Biochemist: What catches my eye on this target is a phenylalanine at the end of a helix, with a lysine on either side of it: a greasy ring in a positively charged neighbourhood. The target is a bacterial PIN domain-containing protein, from a family best known for cutting RNA. The binder is a minibinder of 84 residues. Here are the two starting sequences.

Target: MKLVLDTNVLIAAFIAKGMCSKVVEHCLIVHSPITSDFILNELHEKLTVKFKYSLEDAGEVINLLRSRMQVVIPIPLNAPVCRDSDDDMILATAIAGEAVCIITGDKDLLILKMFESIQIIDPKEFAASEEMLK
Starting binder: SNEEQKQFLKYLIFLIEQDDDDTEATKKLSEKVNEKKEKPPEEVSIELLEEVANILKRLIEEKGGFYDDAYEFAKKIIEEKKNQ

A model of the two together, with the target as the first chain:
């Protein structure tokens, strides 16, 4: 299925290397991950500024994700939905890619549960629904 | 290892900065992170790591699964230190 991996899930996958790493790998193999330059630029910024990746190392992560995901141009929402406009861009990415699911750790997105038939689910709940937890 | 602990600290700082909801648990996590910064030891004590792990477990219950990976990361470091 088409799905969006939020920036915070991607960060957890590369930094903490726990469940989010397994979820991202599973989605790359079994599903059709959707992303946007908004998400990829945010990831690049966090990796370089917060996690002190070199530009080369952060670039390698971004290039890997570009090669494995469909990059779409977000379709702006008709009106603000979330407290944080950056979260609205995650919703906009999912709409543009016709995603059926958003995987996120962000409470402000998770509280929506569903947006225009797009399911919003945390990584652990998603892994359980995919029978990855045993 | 020192590199795993440095990565874990950076990840906790990221989670705190990203979380706008100032609950009791997030404030306690921030206090423990700042305590580590003020004590420049090469290695974090097991006691501090266990305190952080307990806070993270509470955050999983309050805010959902994004803190799961941080909790598992803390448990991994604690287990490694206990086996040294």
């Amino acid at each position: 299925m088409k799905l969006v991996l939020d920036t915070n899930v991607l960060i957890a996958a590369f930094i903490a290397k726990g469940m989010c790493s397994k979820v991202v790998e599973h989605c790359l193999i079994v599903h059709s991950p959707i992303t946007s330059d908004f998400i990829l630029n945010e990831l690049h910024e966090k990796l370089t500024v917060k996690f002190k990746y070199s530009l080369e190392d952060a670039g390698e992560v971004i290039n890997l994700l570009r090669s494995r995901m469909q990059v779409v141009i977000p379709i702006p929402l008709n009106a603000p939905v979330c407290r944080d406009s950056d979260d609205d861009m995650i919703l906009a990415t999912a709409i543009a890619g016709e995603a059926v699911c958003i995987i996120t750790g962000d409470k402000d997105l998770l509280i929506l549960k569903m947006f225009e038939s797009i399911q919003i689910i945390d990584p652990k709940e998603f892994a359980a629904s995919e029978e990855m937890l045993k | 290892s020192n590199e795993e602990q440095k990565q874990f600290l950076k990840y906790l700082i990221f989670l705190i900065e990203q979380d706008d909801d100032d609950t009791e648990a997030t404030k306690k996590l921030s206090e423990k992170v700042n305590e580590k910064k003020e004590k420049p030891p090469e290695e974090v004590s097991i006691e501090l790591l266990e305190e952080v792990a307990n806070i993270l477990k509470r955050l999983i219950e309050e805010k959902g699964g994004f803190y799961d990976d941080a909790y598992e990361f803390a448990k991994k470091i604690i287990e490694e230190k206990k086996n040294q």

Structural biologist: That phenylalanine is F51, between K50 and K52. The rest of the site is mostly helix, running from N8 to C20, plus a patch around G105, K107 and D122 to K124. Nobody has measured any affinity here; the poses and the verdicts on binding are all computed predictions. The starting design has no pose we can trust, so at first we can't say which target residues its side chains meet.

Biochemist: Then the first round is Q7M, in helix 1 of the binder. It trades a polar side chain for a flexible, nonpolar one. Tell me if it compromises binding.

Structural biologist: We can't assign Q7 a partner on the target, for want of a reliable pose. As for the outcome, yes, binding is predicted to be compromised, and the starting design stays the reference. The variant has no trustworthy pose either, so the contacts offer no explanation.

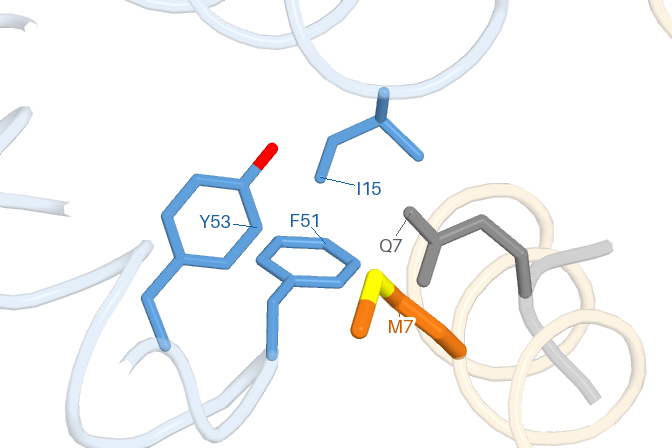
Close-up of Q7M, with the old side chain in gray, the new one in orange and target residues I15, F51 and Y53 in blue. These views use one predicted model apiece and draw its polar contacts as dashes; some don't hold up in repeat predictions, and the text doesn't count them.

Biochemist: Next is F14I, two turns further along helix 1, again on the starting design. An aromatic ring gives way to a smaller, branched side chain. Which is predicted to bind more tightly, the variant or the reference?

Structural biologist: F14's partners are unknown too, for the same reason. The reference is predicted to bind more tightly, so F14 stays. I14 has no dependable placement, and I would rather leave the cause open than guess.

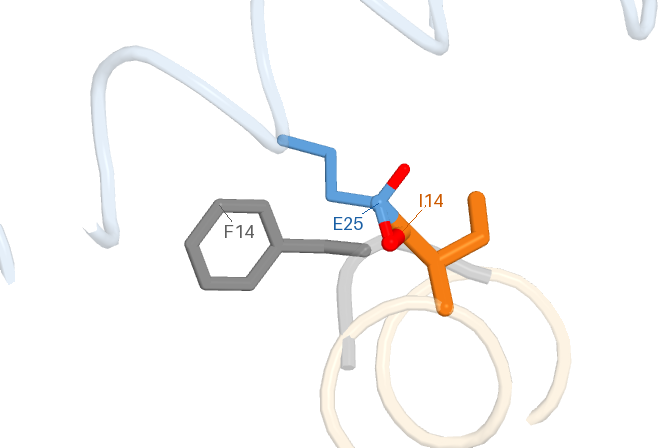
Close-up of F14I, the old binder laid onto the new pose, with target residue E25 drawn.

Biochemist: Third mutation: K10Y, also in helix 1 and still on the starting design. Were the binder to carry it, how would it fare?

Structural biologist: K10 has no contact we can name. With Y10, the binder is expected to do better than the reference, so K10Y becomes the best design so far. A usable pose now appears, with Y10 resting against the target's F51 and K52. A likely reason is charge: a lysine here would bring one more positive group to a patch that already has K50 and K52, and tyrosine doesn't.

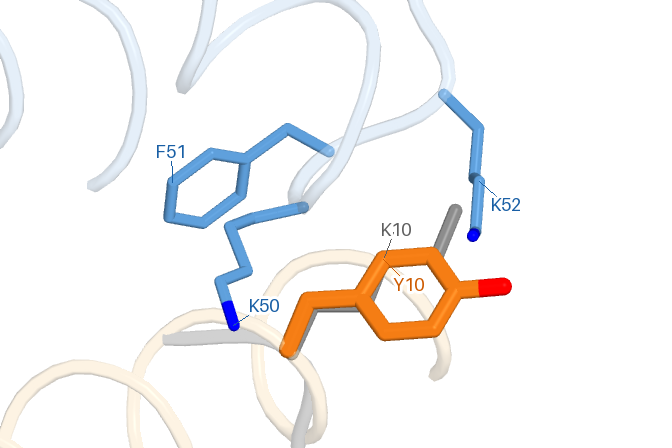
Close-up of K10Y, with target residues K50, F51 and K52 drawn.

Biochemist: The next round changes two residues at once, Y10W+F14W. Y10 touches F51 and K52, and F14 now sits against N8, I11 and F51. Does the pair compromise binding?

Structural biologist: Yes, and by a wide margin, according to the prediction. Y10 and F14 both stay. Neither tryptophan has a contact we can rely on. Tryptophan is bulkier than either residue it replaces, so crowding is a fair guess, but the two changes come together and we can't say which one does the harm.

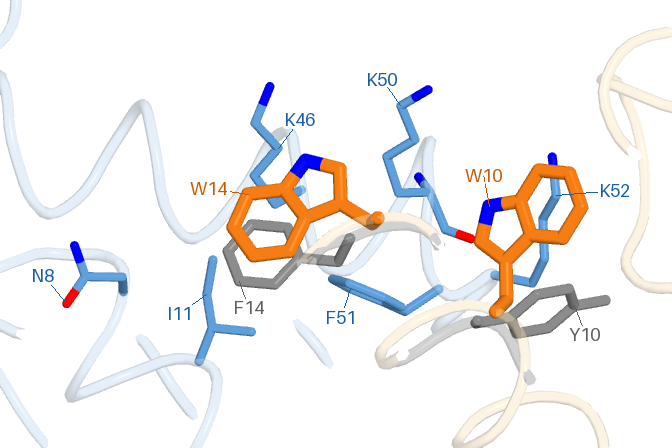
Close-up of Y10W+F14W, with target residues N8, I11, K46, K50, F51 and K52 drawn.

Biochemist: Over to helix 4 for D69E, which keeps the negative charge and lengthens the side chain. What is D69 doing, and which version is predicted to bind more tightly?

Structural biologist: D69 nestles against the target's G18, M19 and C20, and its side chain hydrogen-bonds to the backbone of M19 and C20. The reference is predicted to bind far more tightly, so D69 stays. With E69 the confident pose disappears. The charge is unchanged, so the extra length is the likely problem.

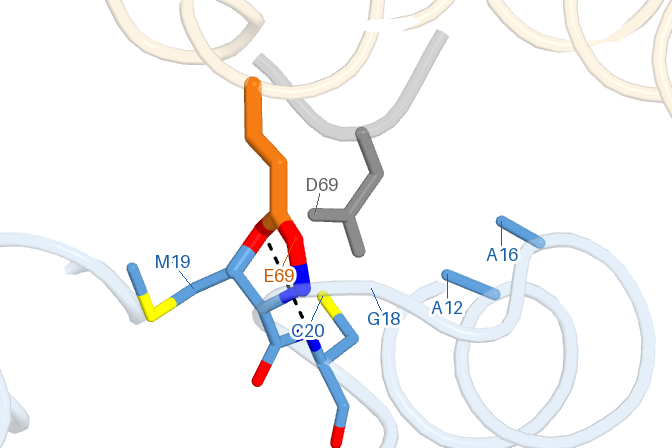
Close-up of D69E, with target residues A12, A16, G18, M19 and C20 drawn.

Biochemist: Near the start of the same helix is F66, which lies against N8, G105 and P123. The mutation is F66H, still a ring but a more polar one. How would the binder fare with it?

Structural biologist: Much worse than the best design so far, by the prediction, so F66 remains. H66 has no reliable contacts. The added polarity probably suits this spot badly.

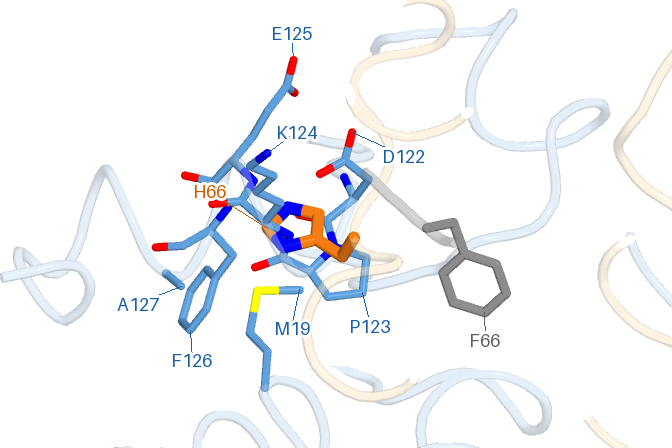
Close-up of F66H, the variant laid onto the earlier design's pose, with target residues M19, D122, P123, K124, E125, F126 and A127 drawn.

Biochemist: Now Q7M again, this time with Y10 in place. Q7 has a visible job in this pose: its side chain hydrogen-bonds to the backbone of the target's F51. Does losing it compromise binding?

Structural biologist: It doesn't; the model expects stronger binding, and Q7M joins K10Y in the best design so far. M7 lies against I15, F51 and Y53. F14 and F66 both lose their contact with N8, yet the prediction still improves. Methionine probably gains by offering nonpolar surface to I15 and F51. The same mutation looks unfavourable on the starting design, so its value seems to depend on the rest of the binder.

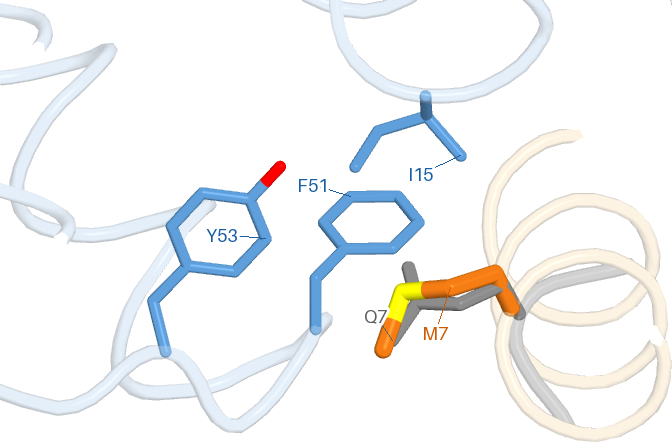
Close-up of Q7M, with target residues I15, F51 and Y53 drawn.

Biochemist: Further down helix 4 is K76, which has no lasting contact with the target. K76R keeps the positive charge. Compare it with the best design so far: which is predicted to bind more tightly?

Structural biologist: The K76R variant, so it is carried forward. R76's side chain now hydrogen-bonds to the backbone of the target's A16, while Y11 on helix 1 gives up its contact with I11. Arginine has more hydrogen-bonding groups than lysine, which may be why it finds a partner here.

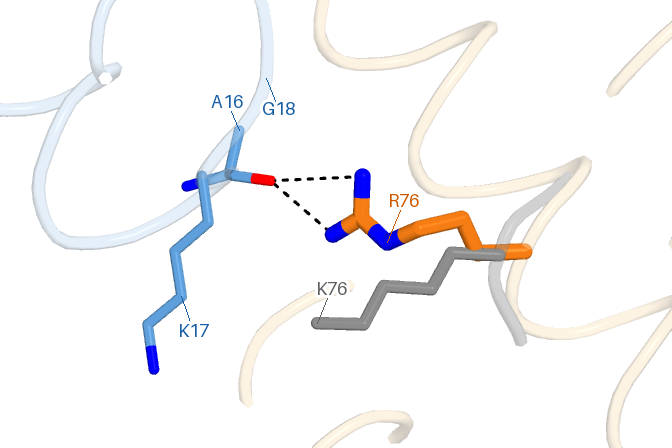
Close-up of K76R, with target residues A16, K17 and G18 drawn.

Biochemist: Another double: Y11F+F66L. Y11 sits against A12, I15, A16 and F51, while F66 is by now only grazing G105. How would the binder fare with both?

Structural biologist: Likely better than the reference, so both changes are kept. F11 holds the same four target residues as Y11 did, and L66 reaches N8 as well as G105. Elsewhere, the backbone of G65 picks up a hydrogen bond to the target's D122, and D69 gains contact with A16. Both new side chains are fully nonpolar, which probably suits these surfaces, but nothing here separates the two contributions.

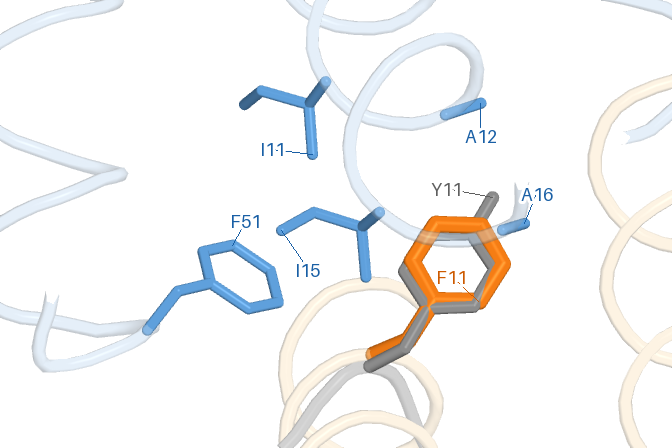
Close-up of Y11F, from the Y11F+F66L round, with target residues I11, A12, I15, A16 and F51 drawn.

Biochemist: Position 66 again, with L66N. The leucine meets N8 and G105, and asparagine is similar in size but polar. Does this compromise binding?

Structural biologist: Yes, severely, by the prediction, and L66 stays. N66 leaves us without a pose to trust. As with histidine here, polarity is the likely fault.

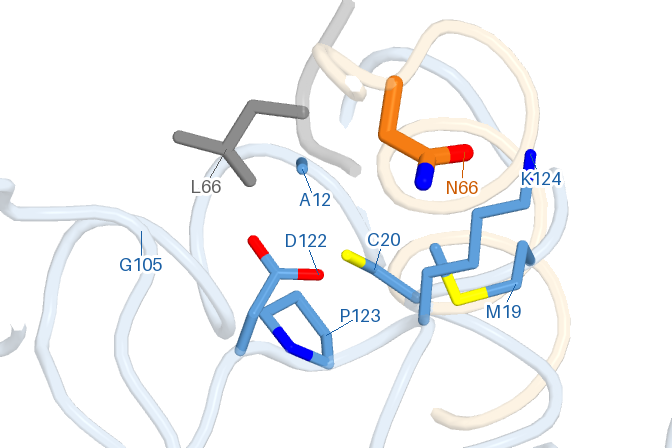
Close-up of L66N, the variant laid onto the earlier design's pose, with target residues A12, M19, C20, G105, D122, P123 and K124 drawn.

Biochemist: Now a loop residue, D20, which makes no lasting contact with the target. D20K reverses its charge. Which is predicted to bind more tightly?

Structural biologist: Neither; they look equivalent, and the best design so far keeps D20. K20 does form a salt bridge with the target's D84, as opposite charges allow. It adds nothing noticeable to the prediction, perhaps because a salt bridge exposed to water often contributes little.

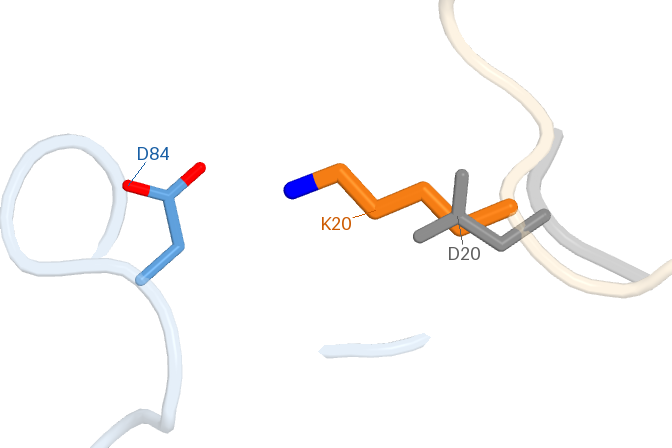
Close-up of D20K, with target residue D84 drawn.

Biochemist: Back to D69, which now touches A16, G18, M19 and C20 and still hydrogen-bonds to the backbone of M19 and C20. The mutation is D69N, nearly the same shape without the charge. How would it fare?

Structural biologist: Far worse than the reference, the model expects, so the aspartate stays. The confident pose is lost again. Since the size hardly changes, the missing negative charge is the likely cause.

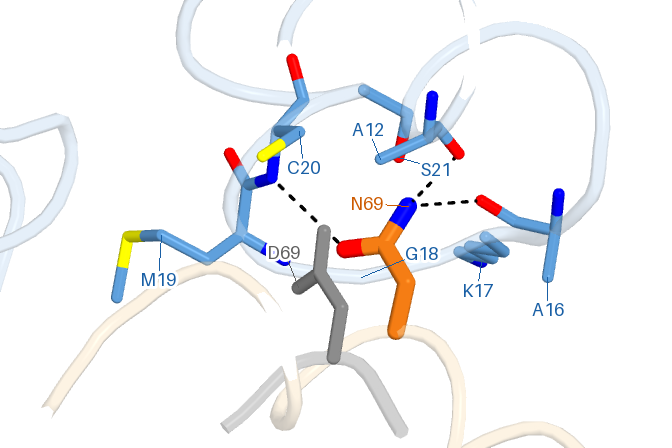
Close-up of D69N, with target residues A12, A16, K17, G18, M19, C20 and S21 drawn.

Biochemist: In helix 1, E17 forms a salt bridge with the target's K50. E17D keeps the charge on a shorter side chain. Is binding compromised?

Structural biologist: No, binding is predicted to stay intact, at about the same level, and E17 remains in the best design so far. D17 has only a faint contact with K50, probably because it is shorter. The salt bridge therefore doesn't seem to carry much weight in the prediction.

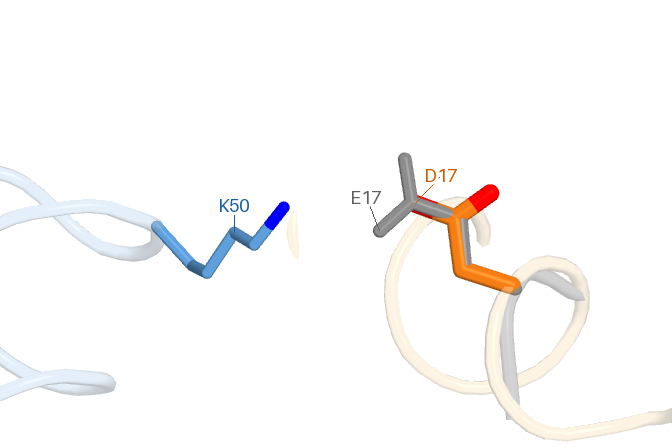
Close-up of E17D, with target residue K50 drawn.

Biochemist: K75, next door to R76, has no stable contact with the target. K75L swaps its charge for a nonpolar side chain. Which version is predicted to bind more tightly?

Structural biologist: Neither; the two look equivalent, and K75 stays. L75 finds no stable partner on the target either, which probably explains why so little changes.

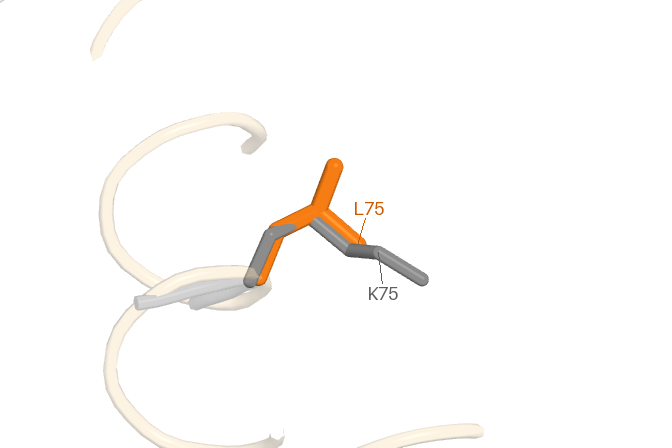
Close-up of K75L, with no target residue close enough to be drawn.

Biochemist: One more at position 69, D69Q, which is both longer and uncharged. The aspartate's contacts are as before: A16, G18, M19 and C20, with hydrogen bonds to the backbone of M19 and C20. How would the binder fare?

Structural biologist: Likely worse than the reference, so D69 stays. This time the pose survives. Q69 still touches M19 and C20, but its side chain hydrogen-bonds only to the backbone of C20. R76 gains a hydrogen bond to the backbone of K17, while F11 loses A16, F73 loses I15 and G65 loses its backbone hydrogen bond to D122. Glutamine has neither the charge nor the short reach of aspartate, and that probably costs it the fuller set of contacts.

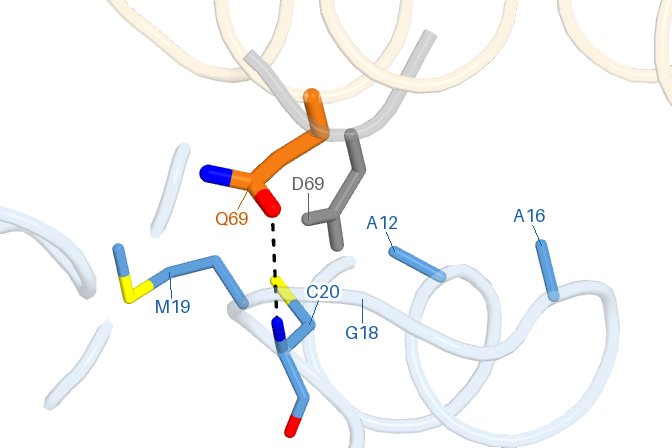
Close-up of D69Q, with target residues A12, A16, G18, M19 and C20 drawn.

Biochemist: F14I returns, now on a binder with a well-defined pose, where F14 sits against N8, I11 and F51. Does it compromise binding?

Structural biologist: Yes, and heavily, according to the prediction, so F14 stays. I14 has no contact we can trust. Isoleucine is smaller and has no ring, so it probably can't fill the aromatic's place beside F51.

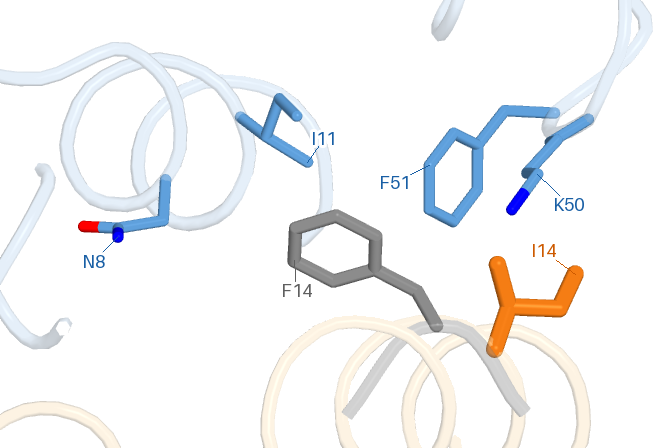
Close-up of F14I, with target residues N8, I11, K50 and F51 drawn.

Biochemist: And G64A, in the loop just before helix 4. G64 makes only slight contact with the target's D122, and the mutation adds a single methyl group. Which is predicted to bind more tightly?

Structural biologist: The reference, by a large margin, so G64 stays. A64 brushes G105, L110 and D122, but its neighbour G65 loses the backbone hydrogen bond to D122. The likely reason is size: even a methyl group may be too much in this tight spot.

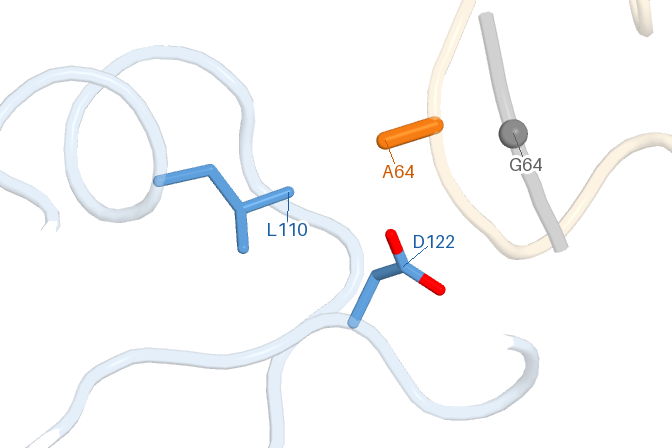
Close-up of G64A, with target residues L110 and D122 drawn.

Biochemist: So where does that leave the best design overall?

Structural biologist: It carries Q7M, K10Y, Y11F, F66L and K76R, and it is predicted to bind far better than the starting design, with a confident interface.

Final binder: SNEEQKMFLYFLIFLIEQDDDDTEATKKLSEKVNEKKEKPPEEVSIELLEEVANILKRLIEEKGGLYDDAYEFAKRIIEEKKNQ

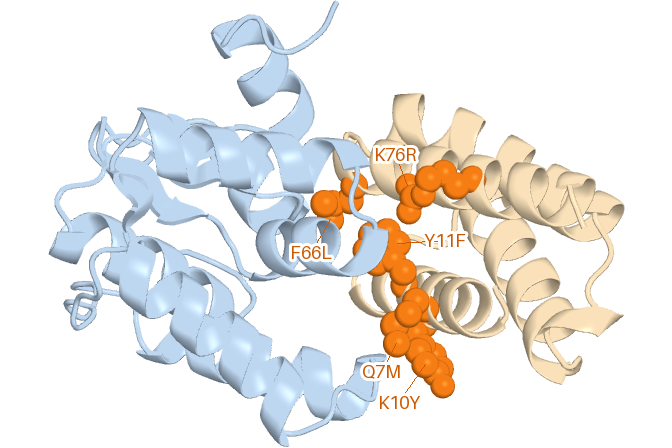
The whole final complex, with the target in pale blue, the binder in pale orange and the side chains that differ from the start as orange spheres.

Biochemist: What does this target want from a binder, then?

Structural biologist: The predictions favor a nonpolar, largely aromatic face on helix 1. M7, Y10, F11 and F14 gather around F51 and reach I11, A12, I15 and A16. F14 looks hard to replace: isoleucine fails twice, and tryptophan fails when Y10 changes with it. M7 helps only once Y10 is present.

On helix 4, position 66 favors a nonpolar side chain, since histidine and asparagine both do badly. Leucine is in the best design, though it arrives together with Y11F. Position 69 favors aspartate itself, short and negatively charged; glutamate, asparagine and glutamine all lose out. R76 adds a hydrogen bond to the backbone of A16, and F73 rests against I15 and A16. G64 is best left without a side chain, next to G65 and its backbone hydrogen bond to D122.

Charge at the edges seems to matter less. Shortening E17 or giving D20 a new salt bridge changes little, and K75 tolerates leucine. D68 pairs with the target's K124, and K63 sits close to K107, which has the same charge, but neither position is tested here.

So the predictions favor keeping the greasy face of helix 1, the aspartate at 69 and the glycine at 64, and avoiding polar groups at 66 and extra bulk in the tight spots.